# Designing a minibinder against a DUF5615 family PIN-like protein

Target, a DUF5615 family PIN-like protein from Cytophagales: MSKILIDNNLSVNLIILLEKDFPGSKHVYQLGLHTASDSEIWEFAQKGFDAILSKGKDFYYKAVGSIPPPKLIWITTGNCSNKEIITLLQSKTALIKKFLKTDQNILTL

Starting minibinder, 80 residues: MKKLSKKDKKEFKKMFIDLMKKLGVKDISPDDVEDALADFEDADESILERMEAGFEYLGKVDKSLEDLAKKFKKLKKALQ

The site centred on a hydrophobic helical patch formed by target Val12, Ile16 and Leu17, with Ile86 nearby. Polar target residues bordered it, including Asn13, Glu19, Asp21, Gln30 and Gln90. The starting binder met this surface with three helices and a loop.

All structures and effects on binding described here were computed, not measured. Each trial was built on, and compared with, the best design so far, called the current lead.

## Trial 1: isoleucine 47 to tryptophan

The modelled interaction became much weaker, and the starting design remained the current lead. Binder Ile47, in helix 3, had rested against target Ile86. With tryptophan, the binder could not be placed reliably, perhaps because the large ring did not fit.

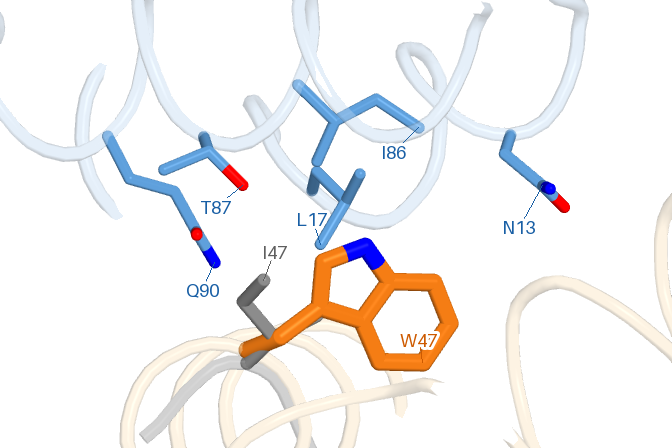
Isoleucine 47 to tryptophan near target Ile86, Thr87 and Gln90, with the old side chain gray, the new one orange and target residues blue. Each close-up shows one of several predicted models, with close polar atoms joined by dashes; the description keeps to bonds found in a majority of the models.

## Trial 2: aspartate 27 to asparagine and methionine 51 to phenylalanine

Predicted affinity was higher, and both substitutions were carried forward. In binder helix 3, Met51 had contacted target Leu17, whereas Phe51 reached Asn13, Ile16, Leu17 and Ile86. In the binder loop, Asp27 had lacked a stable partner, and Asn27 grazed target His34. Binder Arg50 also gained a hydrogen bond to target Gln90. The aromatic ring plausibly covered the hydrophobic patch better, although neither substitution was tested alone.

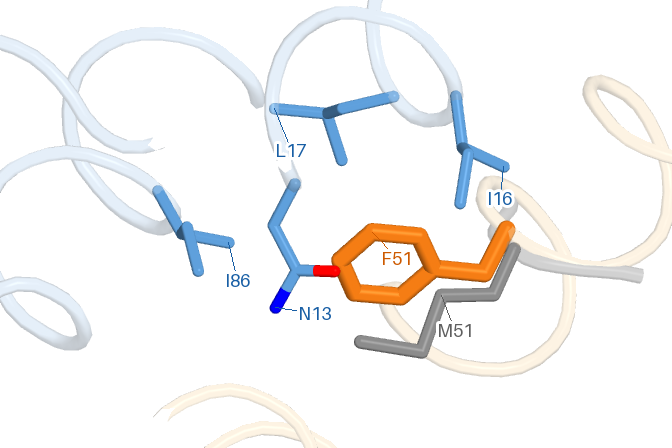
Methionine 51 to phenylalanine among target Asn13, Ile16, Leu17 and Ile86.

## Trial 3: alanine 36 to isoleucine, serine 46 to aspartate and leucine 58 to methionine

The modelled interface deteriorated sharply. Binder Ile36 reached target Val12 and Asn13, where alanine had only brushed Asn13, and Met58 added target Ile15 and Ile16 to leucine's Glu19 contact. Binder position 46 still skimmed target Gln90. However, binder Asp39 lost target Ile86 and Arg50 lost its Gln90 hydrogen bond, so the new packing may have disturbed more useful contacts.

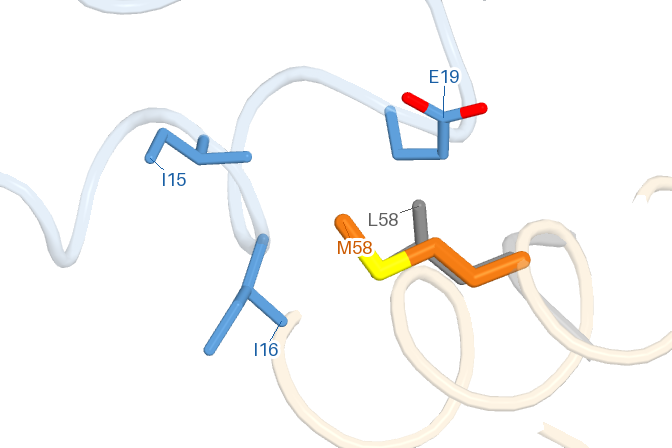
Leucine 58 to methionine beside target Ile15, Ile16 and Glu19.

## Trial 4: leucine 23 to glycine

This substitution was computed to be highly unfavorable. Binder Leu23, in helix 1, had hydrogen-bonded through its backbone to target Gln30, and the variant had no dependable binding pose. Glycine retains those backbone atoms, so lost side-chain packing or a less stable helix is a likelier cause.

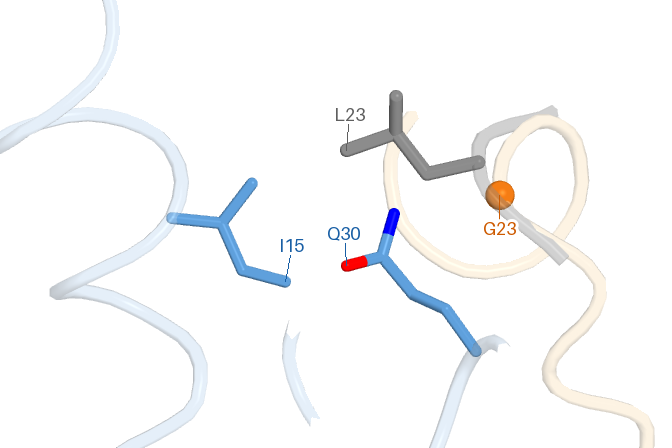
Leucine 23 to glycine, overlaid on the earlier pose, with target Ile15 and Gln30.

## Trial 5: valine 25 to alanine

Predicted affinity was far lower. Binder Val25 had held the loop against target Tyr29, and with alanine the whole binder's placement became uncertain. A single methyl group may be too small to maintain that contact.

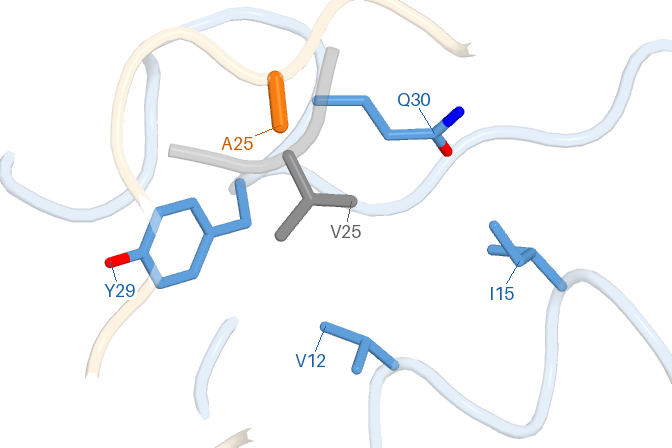
Valine 25 to alanine near target Tyr29 and Gln30.

## Trial 6: methionine 20 to isoleucine and phenylalanine 51 to glutamine

The pair was expected to reduce affinity greatly. Binder Met20 had contacted target Val12 and Phe51 had covered the central patch, but the variant gave no convincing complex. Polar glutamine probably suits that patch poorly, though the helix 1 substitution may share responsibility.

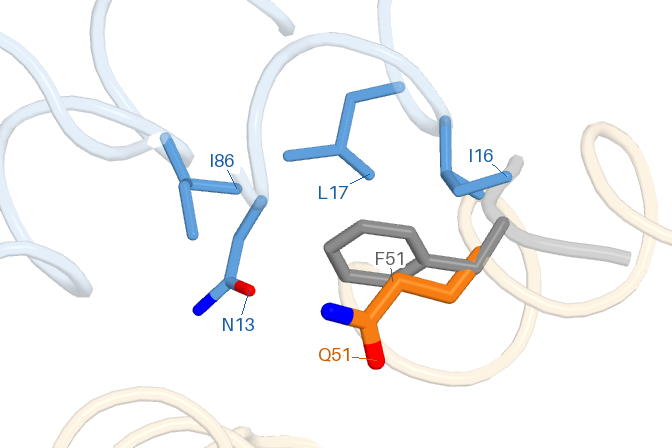
Phenylalanine 51 to glutamine among target Asn13, Ile16, Leu17 and Ile86.

## Trial 7: alanine 36 to leucine, arginine 50 to threonine and tyrosine 57 to tryptophan

Together these made the modelled interaction much weaker. Binder Arg50, in helix 3, had formed a salt bridge with target Asp21 and hydrogen bonds to Gln90, Thr93 and the Leu17 backbone. Threonine kept only Leu17 packing and the Gln90 bond. Binder Leu36 added target Val12 and Trp57 added Glu19, but these gains apparently could not replace arginine's reach and charge.

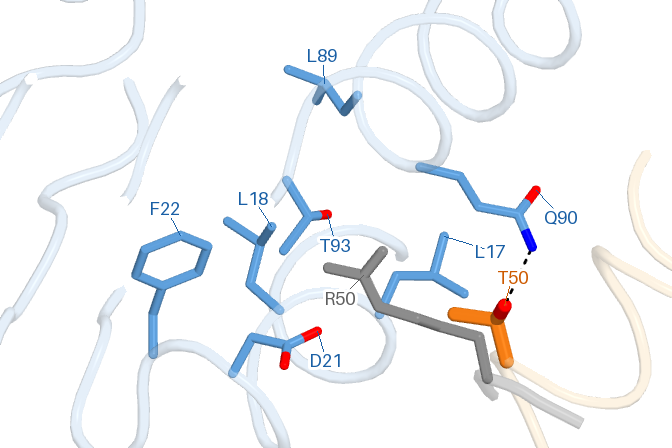
Arginine 50 to threonine facing target Leu17, Asp21, Gln90 and Thr93.

## Trial 8: phenylalanine 16 to methionine, lysine 26 to tyrosine and arginine 50 to isoleucine

Predicted affinity fell steeply. Binder Ile50 still lay against target Leu17 and Gln90 but could form none of arginine's polar bonds. Binder position 16 shifted from target Val12 to Ile16, and position 26 lost its backbone hydrogen bond with target Tyr29. Several losses could therefore have contributed.

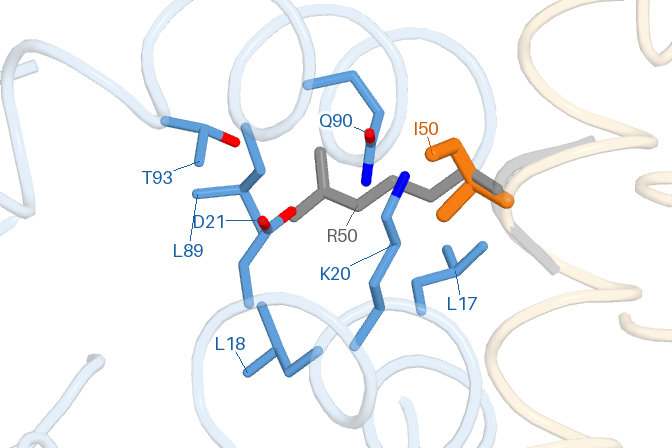
Arginine 50 to isoleucine facing target Leu17, Asp21, Gln90 and Thr93.

## Trial 9: valine 25 to serine, aspartate 35 to glutamate and aspartate 42 to glutamate

The combination was computed to be strongly unfavorable, with no reliable pose. In binder helix 2, Asp35 had grazed target Asn82 and Asp42 had contacted Lys83. The glutamates preserved charge, whereas serine removed a hydrophobic partner of target Tyr29. Trial 5 makes position 25 a reasonable suspect.

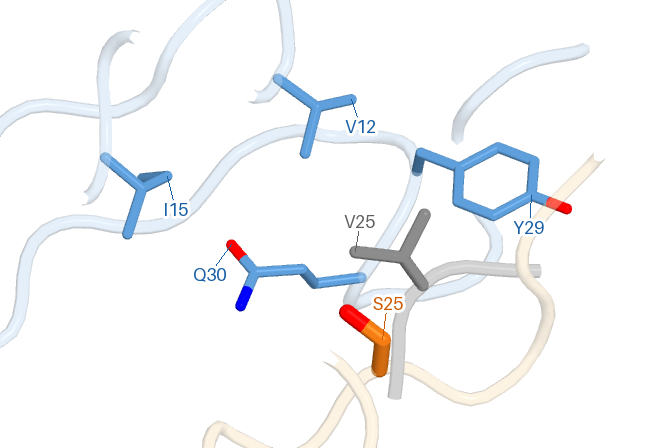
Valine 25 to serine near target Tyr29 and Gln30.

## Trial 10: leucine 23 to histidine

The modelled interface deteriorated severely. The binder, previously linked to target Gln30 through this residue's backbone, no longer had a well-defined placement. Together with the glycine result, this suggests that leucine's aliphatic side chain helped position the backbone.

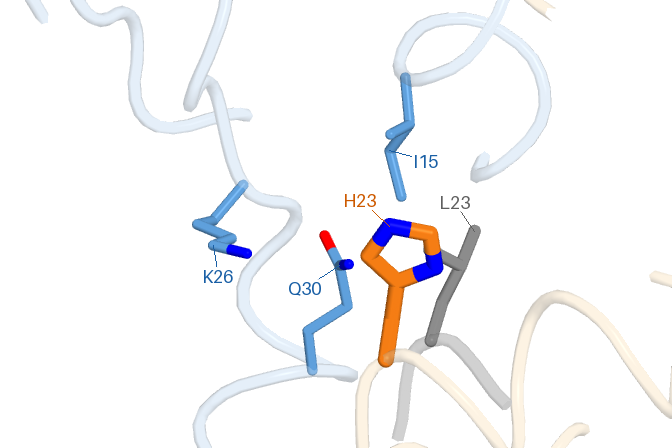
Leucine 23 to histidine beside target Ile15, Lys26 and Gln30.

## Trial 11: glycine 54 to phenylalanine

A large loss of affinity was predicted. Binder Gly54, in helix 3, had lightly touched target Ile16, Glu19 and Lys20, and the variant could not be docked with confidence. The helices probably approached too closely here to admit a ring.

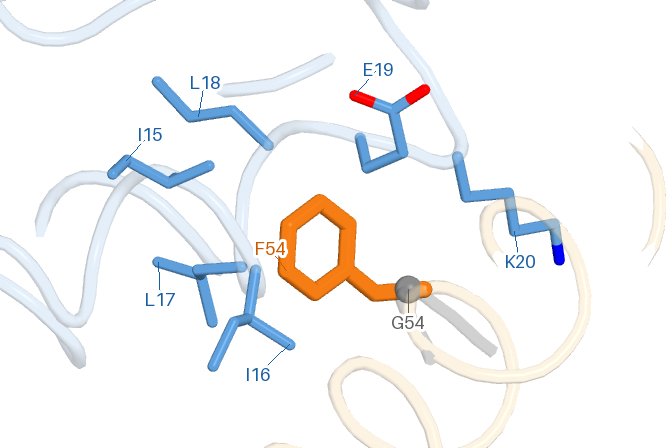
Glycine 54 to phenylalanine, overlaid on the earlier pose, with target Ile16, Glu19 and Lys20.

## Trial 12: arginine 50 to glutamine and leucine 58 to histidine

The modelled interaction got far weaker, and the pose became uncertain. Neutral glutamine cannot reproduce binder Arg50's salt bridge to target Asp21, while histidine replaced a leucine that had leaned on target Glu19. Either change could have been costly.

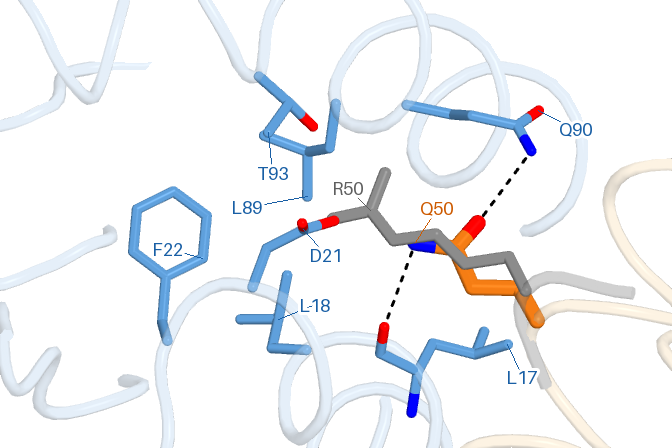
Arginine 50 to glutamine facing target Leu17, Asp21, Gln90 and Thr93.

## Trial 13: aspartate 39 to methionine and phenylalanine 51 to isoleucine

Predicted affinity was lower. Binder Met39, in helix 2, contacted target Asn13 and Ile86 but lacked aspartate's hydrogen bond to Asn13. Binder Ile51 retained only target Ile16 among phenylalanine's partners. A new salt bridge from binder Asp42 to target Lys83 apparently did not compensate.

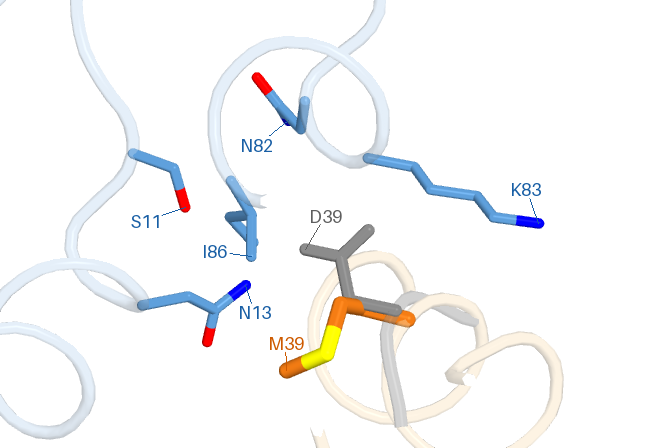
Aspartate 39 to methionine near target Asn13, Lys83 and Ile86.

## Trial 14: isoleucine 47 to threonine

This substitution was expected to reduce affinity. In the current lead, binder Ile47 packed against target Ile86, Thr87 and Gln90. The smaller, more polar threonine only brushed Ile86 and Gln90, and binder Arg50 lost its hydrogen bond to Gln90, suggesting that this packing supported the neighbouring polar contacts.

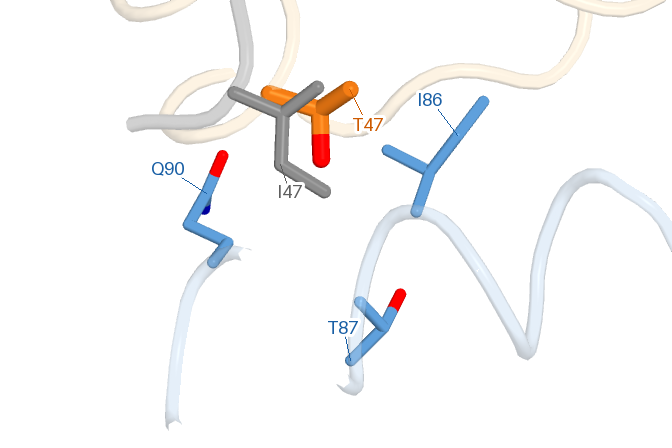
Isoleucine 47 to threonine beside target Ile86, Thr87 and Gln90.

## Trial 15: isoleucine 47 to leucine

The modelled interface deteriorated greatly. Binder Leu47 kept only target Ile86, while binder Asp39 lost its Ile86 contact and Arg50 its Gln90 bond. Shape seems to have mattered beyond hydrophobicity: threonine, which branches at the beta carbon like isoleucine, cost less than leucine or tryptophan.

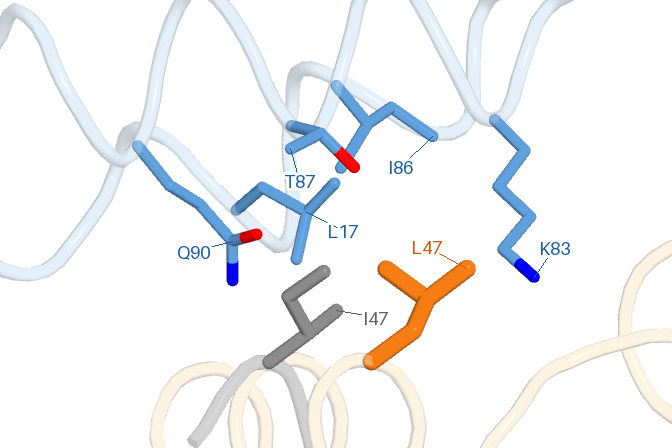
Isoleucine 47 to leucine beside target Ile86, Thr87 and Gln90.

## Trial 16: leucine 58 to alanine

The change was computed to be very unfavorable. Binder Leu58, in helix 3, had contacted target Glu19, but alanine found no lasting partner. Despite new contacts elsewhere, binder Arg50 lost its hydrogen bonds to target Gln90 and Thr93, so leucine may have helped seat the whole helix.

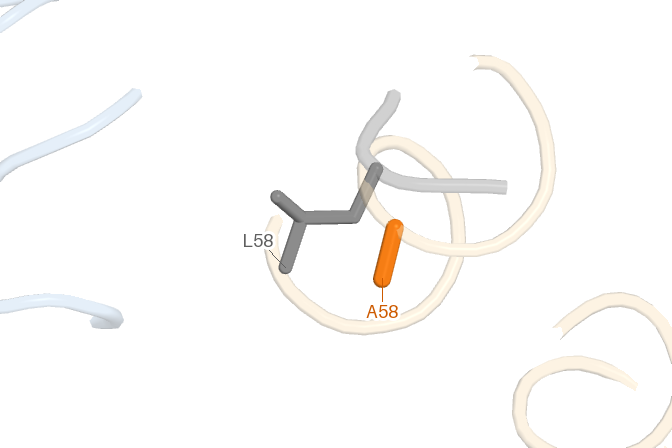
Leucine 58 to alanine, with the old binder overlaid on the new pose.

## Trial 17: phenylalanine 55 to tyrosine

The modelled interaction got stronger, and this variant became the current lead. Either ring at this helix 3 position packed against target Ile16. The gains lay elsewhere, as binder Phe16, Met20 and Asp32 reached target Asn13, Ile16 and Val12, respectively. The hydroxyl showed no hydrogen bond to the target, so it may have acted by adjusting the binder's packing.

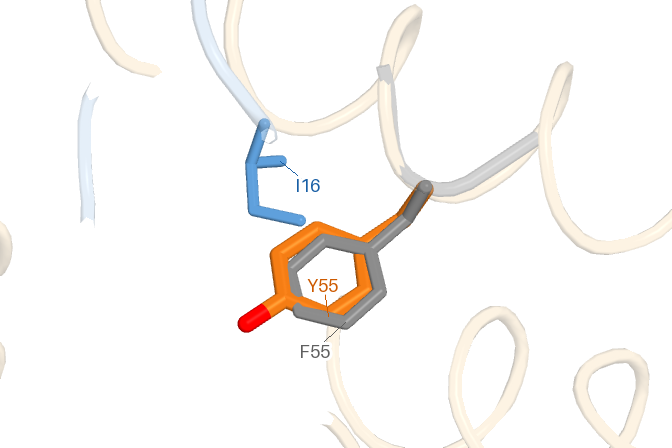
Phenylalanine 55 to tyrosine against target Ile16.

## Trial 18: serine 46 to alanine

Predicted affinity was essentially unchanged, and the current lead kept serine. Both side chains only grazed target Gln90 from helix 3, suggesting that the hydroxyl contributed little.

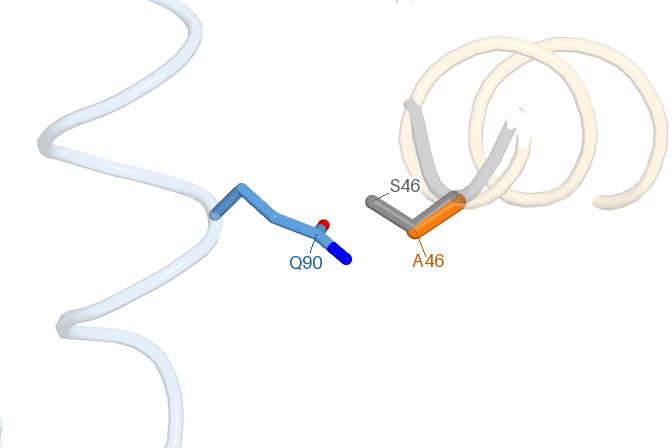
Serine 46 to alanine near target Gln90.

## Trial 19: lysine 3 to arginine, phenylalanine 16 to tyrosine and tyrosine 57 to histidine

The modelled interface improved, and all three substitutions were kept. Binder Phe16 had packed against target Val12 and Asn13, whereas Tyr16 left Val12 and hydrogen-bonded to the backbone and side chain of Asn13. Binder His57 retained target Glu19 and Pro23, lost Lys20 and added a hydrogen bond to Glu19. Binder position 3 had no stable target contact before or after. The new hydrogen bonds are a plausible explanation, but no substitution was isolated.

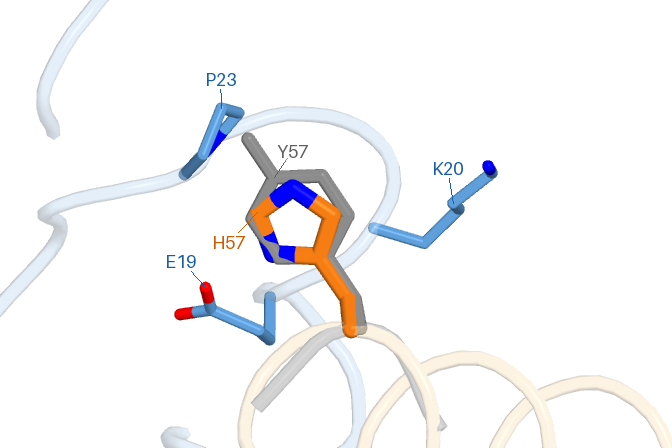
Tyrosine 57 to histidine beside target Glu19, Lys20 and Pro23.

## The final design

The best design came from trial 19, with a confidently modelled interface and much higher predicted affinity than the start. It carried the new residues Arg3, Tyr16, Asn27, Phe51, Tyr55 and His57.

Final sequence: MKRLSKKDKKEFKKMYIDLMKKLGVKNISPDDVEDALADFEDADESILERFEAGYEHLGKVDKSLEDLAKKFKKLKKALQ

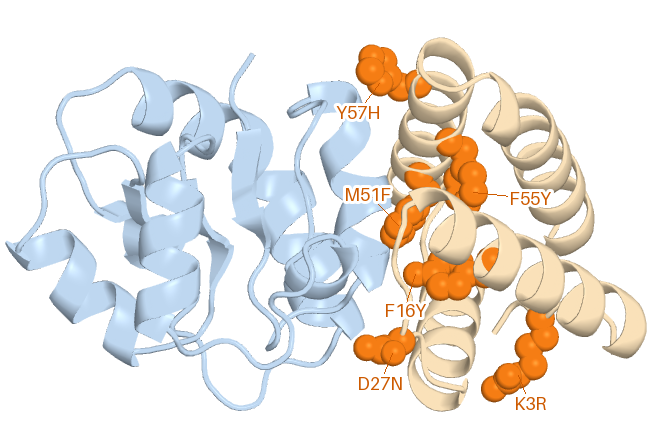
The final complex, with the target pale blue, the binder pale orange and side chains that differ from the start as orange spheres.

## What this target wants from a binder

The predictions favored an interface carried largely by binder helix 3. This meant aromatic Phe51 and Tyr55 over the patch around target Ile16, beta-branched Ile47 against target Ile86, and Leu58 against target Glu19. Binder position 50 was best served by long, positively charged arginine, linking target Asp21, Gln90, Thr93 and the Leu17 backbone, although its replacements always came with other substitutions.

Around that core, the predictions favored aliphatic Leu23 and Val25 on the binder near target Tyr29 and Gln30. The best model also supplied hydrogen-bond partners, whose separate contributions remained untested: binder Tyr16 and Asp39 for target Asn13, His57 for target Glu19, and Asn27 for target His34.

On the binder, the predictions argued against a bulky residue at Gly54, reshaping Ile47, shortening Leu58, making Leu23 or Val25 smaller or polar, and adding packing at the expense of Arg50's bonds.